Substitutions in a minibinder against EnvR

The target is the DNA-binding transcriptional regulator EnvR from Nocardia.

Target sequence: MPESVGLREQEKARVRRELMDAALRLFERQGYEQTTVQQIADAVRVSRRTFHRHFPSKAAVVFGHEEDLVAFLLAAMDRRPPEESAPTALRGALRELLVHEPDAEQRREQAATVRRARQVLITNPELRQENFTGAVLRRHVLAEHFARRAGLVEADLRTQVAAAACFAALGVGLDHWVVNTDRSLSALHETLDGAIATLQDGLDV

Starting minibinder: SDEVLRRFASDIRAGLERAKQARTPEGREEAARQLRDKIDEYKYFARRQPDGGSPAMQEAIRAMAKAWVWLIRHR

The two are predicted to dock like this:
């Protein structure tokens, strides 16, 4: 029973990733509006019903990707030494997630996935608007995590400001990276790390 | 509406407490699953609402943030 449950969860997670990857490739190739759920399902050789088991809509694919990134980031921050300040822990987490993959093909595919997902948000105004609500939630999630690292029950003003600033810096860095001629994971890491480092250096610009 | 948002916040907080206080691993896993489902329901609801900075919206977002952080840490 536990082994069969684990296998079912692994299979579900794999199908979800395949659907997400297929959708993002189709969005890039033919446009977000022009891509149907049926086309995405066909690309993975599953039914529309199977697609909807994972995502209630096309838009949910893009928002789910953003949420996955936050989850990976927070899990990586939890692995950082507890004495690190939250921005320092965030930089360590970014290094772990963006630098440690040794397989060049996998690194290239990860970079492409991040770029495709971000590009869809940038180029589709209605999705950008819906993502704004999700971004507010993600910002508060980061603030809650920062507060827990600091031993606080509730985020105070200092931790709220730090989280909001880091969240904004990451967003700006991602937008810069997407239009950069070098769109490798190494370049993404340099850009995001530099953005957080700028905050730690002070904002006297 | 504010009433619906306050209900989400209440449900999320109650769900988180059930998960924290579960006496068996099976009970905790079930509570966590129910909590994830409630969070997904809110995200679906929120995408169909006009933007707001209302106290009810802020309360729901804070409850969700706490629950989400707990779920990530107890995977």
């Amino acid at each position: 029973m536990p082994e069969s449950v684990g296998l079912r969860e692994q299979e579900k997670a794999r199908v979800r990733r395949e659907l997400m990857d297929a959708a993002l490739r189709l969005f890039e190739r033919q446009g977000y509006e022009q891509t149907t759920v049926q086309q995405i399902a066909d690309a993975v050789r599953v039914s529309r019903r199977t697609f909807h088991r994972h995502f209630p809509s096309k838009a949910a694919v893009v928002f789910g990707h953003e949420e996955d990134l936050v989850a990976f980031l927070l899990a990586a921050m939890d692995r950082r030494p507890p004495e690190e300040s939250a921005p320092t822990a965030l930089r360590g987490a970014l290094r772990e997630l963006l630098v440690h993959e040794p397989d060049a093909e996998q690194r290239r595919e990860q970079a492409a996935t991040v770029r495709r997902a971000r590009q869809v948000l940038i180029t589709n105004p209605e999705l950008r608007q819906e993502n704004f609500t999700g971004a507010v939630l993600r910002r508060h999630v980061l603030a809650e995590h920062f507060a827990r690292r600091a031993g606080l029950v509730e985020a105070d003003l200092r931790t709220q400001v730090a989280a909001a600033a880091c969240f904004a810096a990451l967003g700006v860095g991602l937008d810069h990276w997407v239009v950069n001629t070098d769109r490798s994971l190494s370049a993404l890491h340099e850009t995001l790390d530099g953005a957080i480092a700028t905050l730690q250096d002070g904002l006297d610009v | 509406s504010d009433e619906v948002l306050r209900r989400f916040a209440s449900d999320i907080r109650a769900g988180l407490e059930r998960a924290k206080q579960a006496r068996t691993p099976e009970g905790r896993e079930e509570a966590a699953r129910q909590l994830r489902d409630k969070i997904d329901e809110y995200k679906y609801f929120a995408r169909r609402q006009p933007d707001g900075g209302s106290p009810a919206m802020q309360e729901a977002i804070r409850a969700m943030a706490k629950a989400w952080v707990w779920l990530i840490r107890h995977r």

Every structure and binding outcome here is a computed prediction, not a measurement.

Problem: What do K43Q, I61L and V69I do together in the starting binder?

Solution: They are predicted to be neutral. Q43 gives up a salt bridge to target E67, while L61 and I69 stay against target H140 and V141, respectively. The binder also shifts position, so individual effects are hard to separate. The starting design remains the current lead.

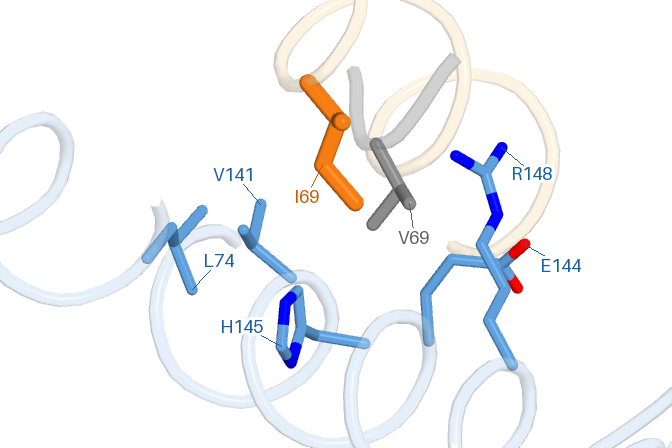
V69I near target V141, E144 and H145, with the old side chain gray, the new one orange and target residues blue. In every panel, a dashed line is a polar contact in that particular model; only those that persist from model to model count as bonds in the text.

Problem: How does a mutant with I61E, A65V and R75V fare?

Solution: It is predicted to bind far more weakly. In the lead, I61 and A65 rest on a patch formed by target L137, H140 and V141, and R75 only grazes target A71. The mutant cannot be placed reliably, so any penalty for adding charge or bulk at that patch is conjecture.

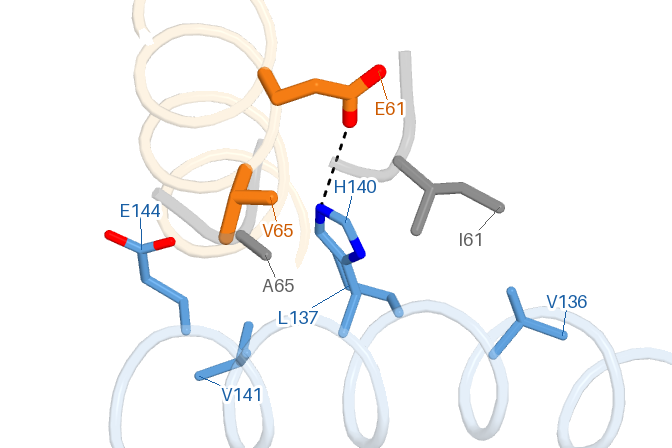
A65V and I61E near target L137, H140 and V141.

Problem: What comes of reversing a charge on the binder's second helix with R47E?

Solution: The substitution is predicted to be helpful, and this mutant becomes the current lead. Arginine lay against target F63, whereas glutamate sits on target P56 and hydrogen bonds to S57 and N131. These polar side chains probably suit a hydrogen bond acceptor. Binder R48 also gains a bond to the target's P56 backbone, Y44 meets target H52, and D40 pairs with target K12.

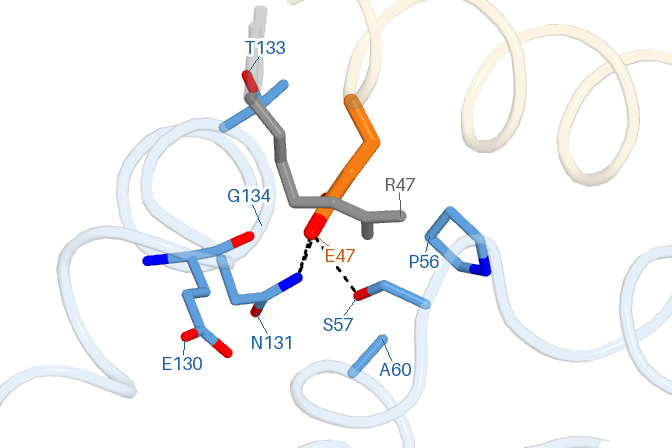
R47E near target P56, S57 and N131.

Problem: What does K43F do, one helical turn away?

Solution: It is predicted to be strongly deleterious. Phenylalanine trades the salt bridge to target E67 for contact with L137, and binder E47 loses its bond to target N131. Glutamine was tolerated here in combination without that bridge, so the rigid ring may be the greater problem.

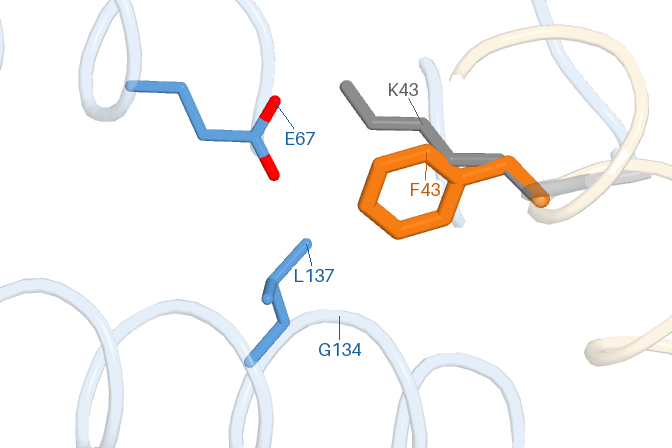
K43F near target E67 and L137.

Problem: How does I61F affect the binder's third helix?

Solution: Weaker binding is predicted. Phenylalanine keeps isoleucine's contacts with target V136, L137 and H140 and adds T133. However, binder K43 and W68 lose target E67, and E47 loses its bond to target N131, suggesting that the extra bulk disturbs the fit elsewhere.

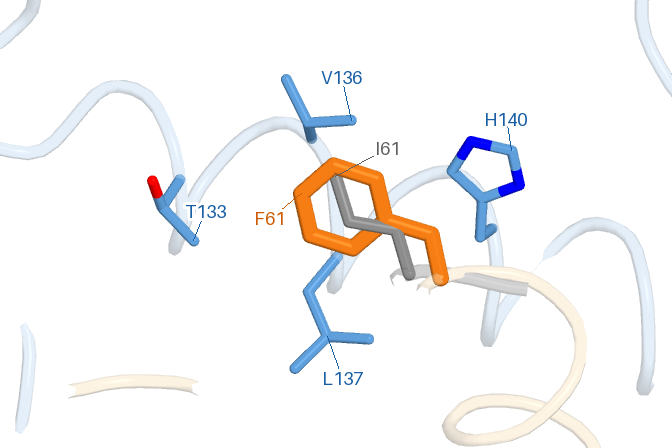
I61F near target T133, V136, L137 and H140.

Problem: What happens with K43R?

Solution: This substitution is predicted to be harmless, and the lead is unchanged. Arginine preserves the salt bridge to target E67 and reaches L137, but it also approaches the target's positive R138. Those effects may cancel.

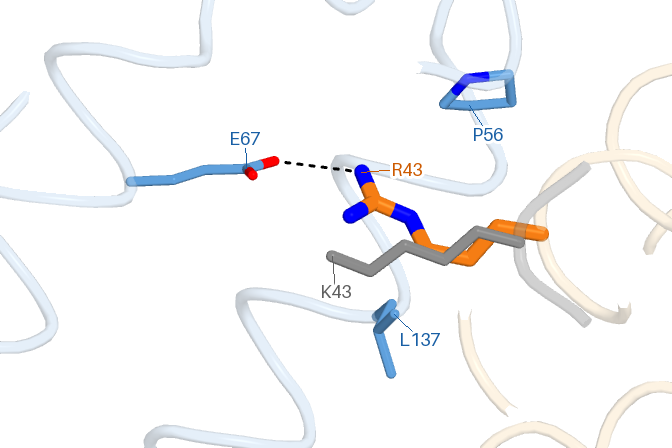
K43R near target E67 and L137.

Problem: What is the effect of a longer side chain, V69M?

Solution: It is predicted to be harmful. Valine nestles against target V141, E144 and H145, while methionine misses V141. Binder E47 also loses its bond to target N131. A side chain that branches near the backbone may fit better here.

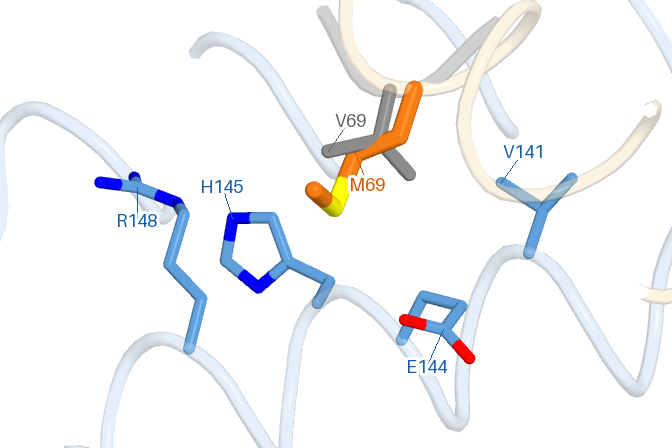
V69M near target V141, E144 and H145.

Problem: And methionine next door, with W68M?

Solution: This mutant is predicted to bind far more tightly and becomes the current lead. Tryptophan touched target E67, L137 and V141, and methionine keeps just the hydrophobic L137 and V141. A slimmer, flexible side chain plausibly settles onto them more easily. Binder K43 loses its salt bridge to target E67, so that bridge appears dispensable.

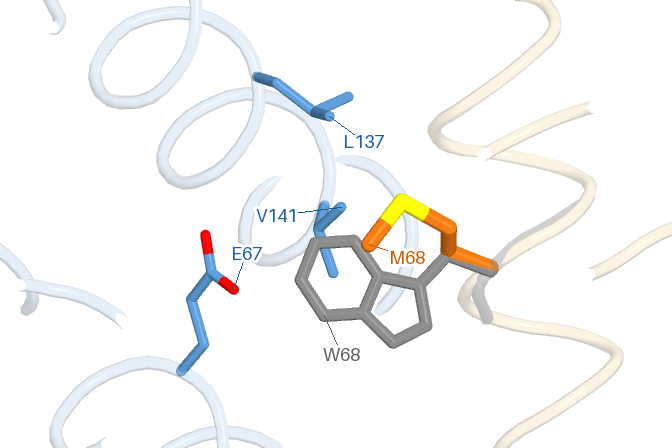
W68M near target E67, L137 and V141.

Problem: What follows from combining R33Y, M64S and R73H?

Solution: The set is predicted to be beneficial and is carried into the current lead. Y33 retains contact with target E9 and adds R8, while S64 largely withdraws from target L137. H73 replaces a salt bridge to target D78 with a hydrogen bond and removes an arginine from beside target R148. Reduced repulsion could contribute, but no single substitution can take the credit.

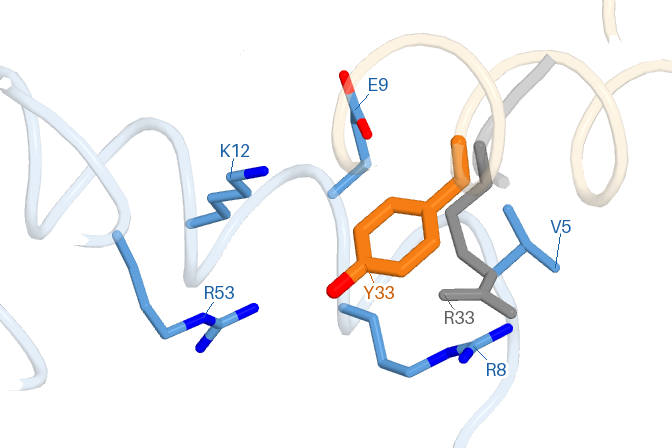
R33Y near target R8 and E9.

Problem: How does the charge reversal R48E turn out?

Solution: It is predicted to be deleterious. Arginine donated a hydrogen bond to the backbone of target P56, which glutamate's side chain cannot do, and E48 finds no lasting partner. Neighboring binder E47 also loses its bonds to target S57 and N131, so these positions seem to work together.

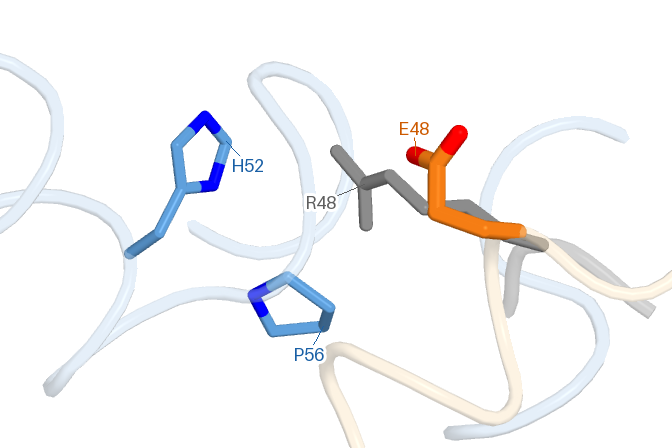
R48E near target H52 and P56.

Problem: What about E30W, Y44L and E47N together?

Solution: Much weaker binding is predicted. W30 stays on target V5 but forfeits the salt bridge to R8, and L44 moves from target H52 to P56. N47 lacks glutamate's bonds to target S57 and N131, and binder R48 releases the target backbone. The polar losses likely matter, though the blame cannot be divided.

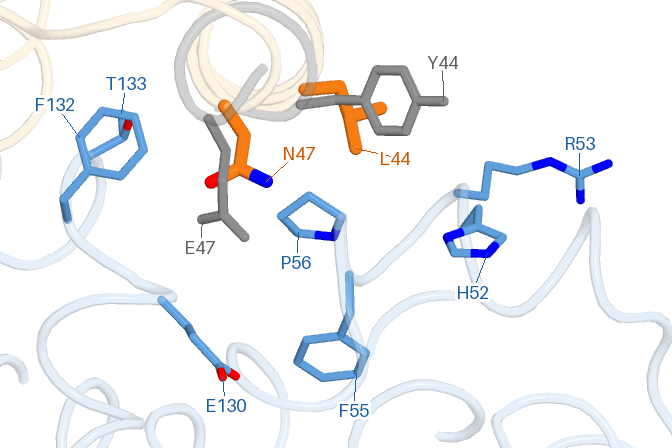
E47N and Y44L near target H52 and P56.

Problem: What does removing a hydroxyl with Y33F do?

Solution: The change is predicted to be neutral, so tyrosine stays. Phenylalanine still lies along target R8 and E9 and also touches K12, which suggests that the hydroxyl contributes little.

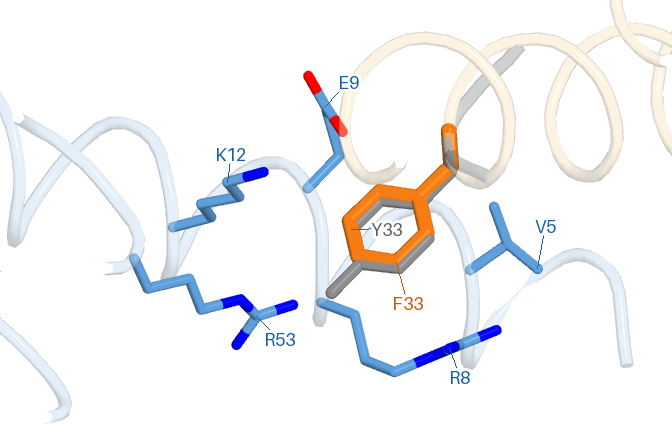
Y33F near target R8, E9 and K12.

Problem: How does K66R compare with the current lead?

Solution: It is predicted to bind about as tightly and is not kept. Arginine holds the hydrogen bond to the backbone of target V153 but drops lysine's salt bridges to E144 and E154. Either those bridges add little, or a new bond from binder H73 to target R148 may compensate.

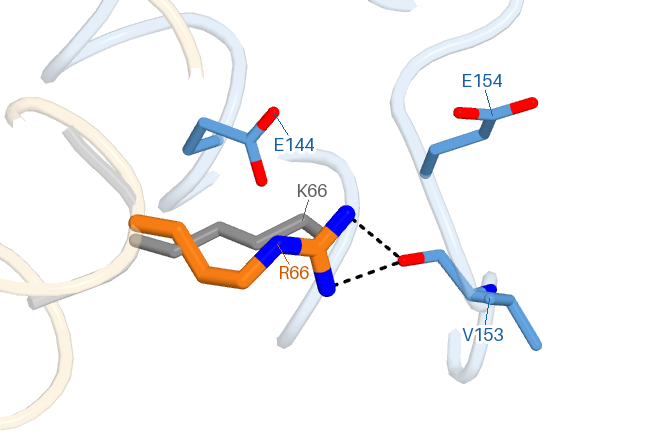
K66R near target E144, V153 and E154.

Problem: What happens when Y44E swaps a ring for an acid?

Solution: The swap is predicted to be harmful. Glutamate touches target H52 as tyrosine did, yet binder E47 and R48 lose their hydrogen bonds to target S57, N131 and P56. The ring may help hold this stretch of helix in position.

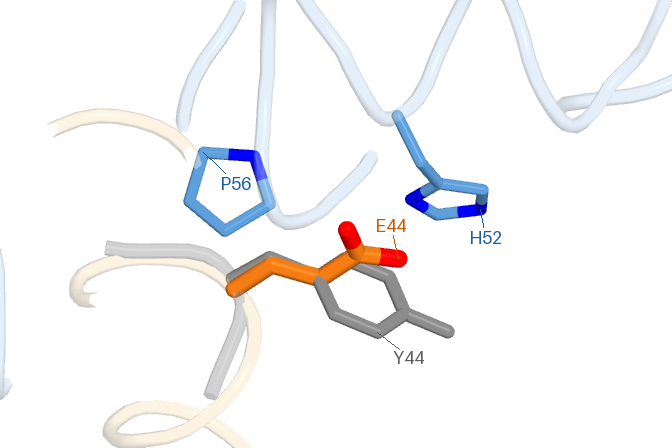
Y44E near target H52 and P56.

Problem: And a small side chain there, with Y44A?

Solution: This mutant is also predicted to bind more weakly. Alanine leaves target H52 and only brushes P56, and the same bonds from binder E47 and R48 disappear. Since alanine is uncharged, the missing tyrosine is the likelier cause in both mutants.

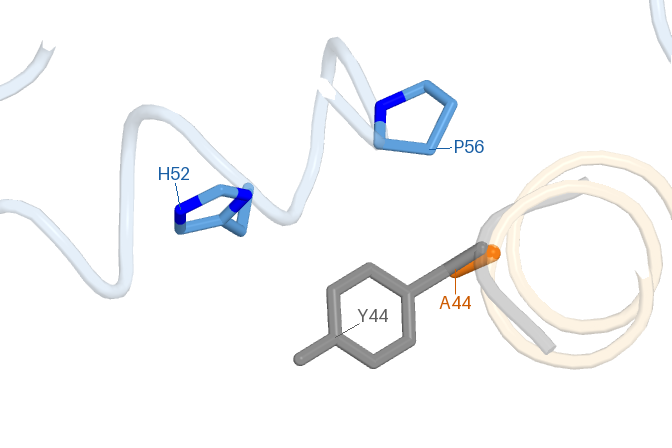
Y44A near target H52 and P56.

Problem: Where does the combination E30Y, Y33T and V69L land?

Solution: It is predicted to be deleterious. Y30 loses the salt bridge to target R8, T33 barely reaches target R8 and E9, and L69 exchanges target V141 for R148. Binder E47 and K66 lose hydrogen bonds too. The departure from V141 echoes V69M, although this mutant does not isolate it.

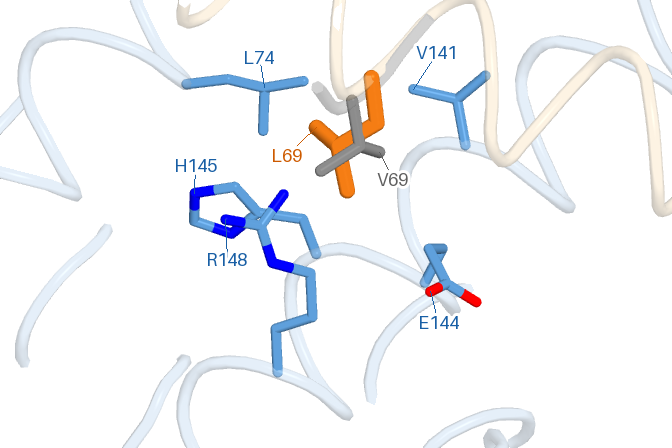
V69L near target V141, E144, H145 and R148.

Problem: What is the result of E47M?

Solution: Methionine is predicted to be harmful here. It rests on target P56 and S57 but does not reproduce glutamate's hydrogen bonds to S57 and N131, and binder I72 slips off target A71. Filling the space is apparently not enough.

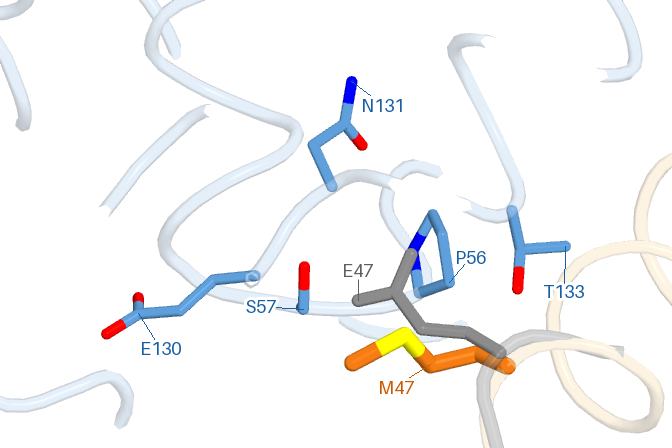
E47M near target P56, S57 and N131.

The best design overall carries R33Y, R47E, M64S, W68M and R73H. It is predicted to bind far more tightly than the start, and its interface is modeled with confidence.

Final sequence: SDEVLRRFASDIRAGLERAKQARTPEGREEAAYQLRDKIDEYKYFAERQPDGGSPAMQEAIRASAKAMVWLIHHR

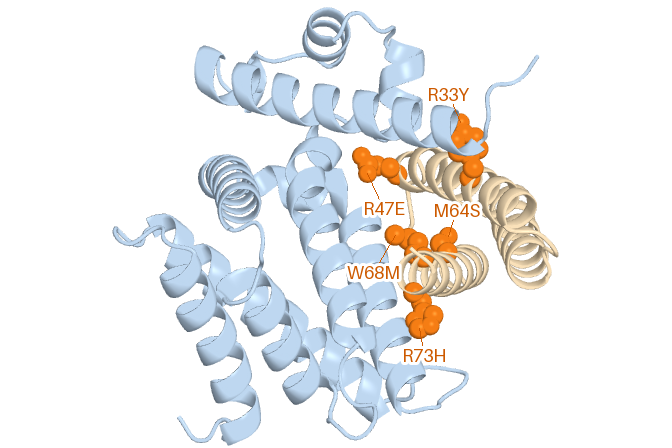
The final complex, with the target pale blue, the binder pale orange and side chains that differ from the start as orange spheres.

On the binder's second helix, the predictions favor a polar network: glutamate at 47 for target S57 and N131, arginine at 48 for the target's P56 backbone, and tyrosine at 44 against target H52. Either tyrosine or phenylalanine serves at 33. Binder E30, D37 and D40 pair with the target's basic R8, K12 and R53, although none was changed alone.

On the third helix, they favor moderately sized hydrophobic side chains over target L137, H140 and V141: isoleucine at 61, alanine at 65, valine at 69 and especially methionine rather than tryptophan at 68. Around these, binder I72 covers target A71, L74 and A75, lysine or arginine at 66 reaches the target's V153 backbone, and H73 bonds to target D78.

The predictions argue against phenylalanine at binder positions 43 and 61, methionine at 69, and substitutions at 44, 47 or 48 that undo the hydrogen bonds around target P56.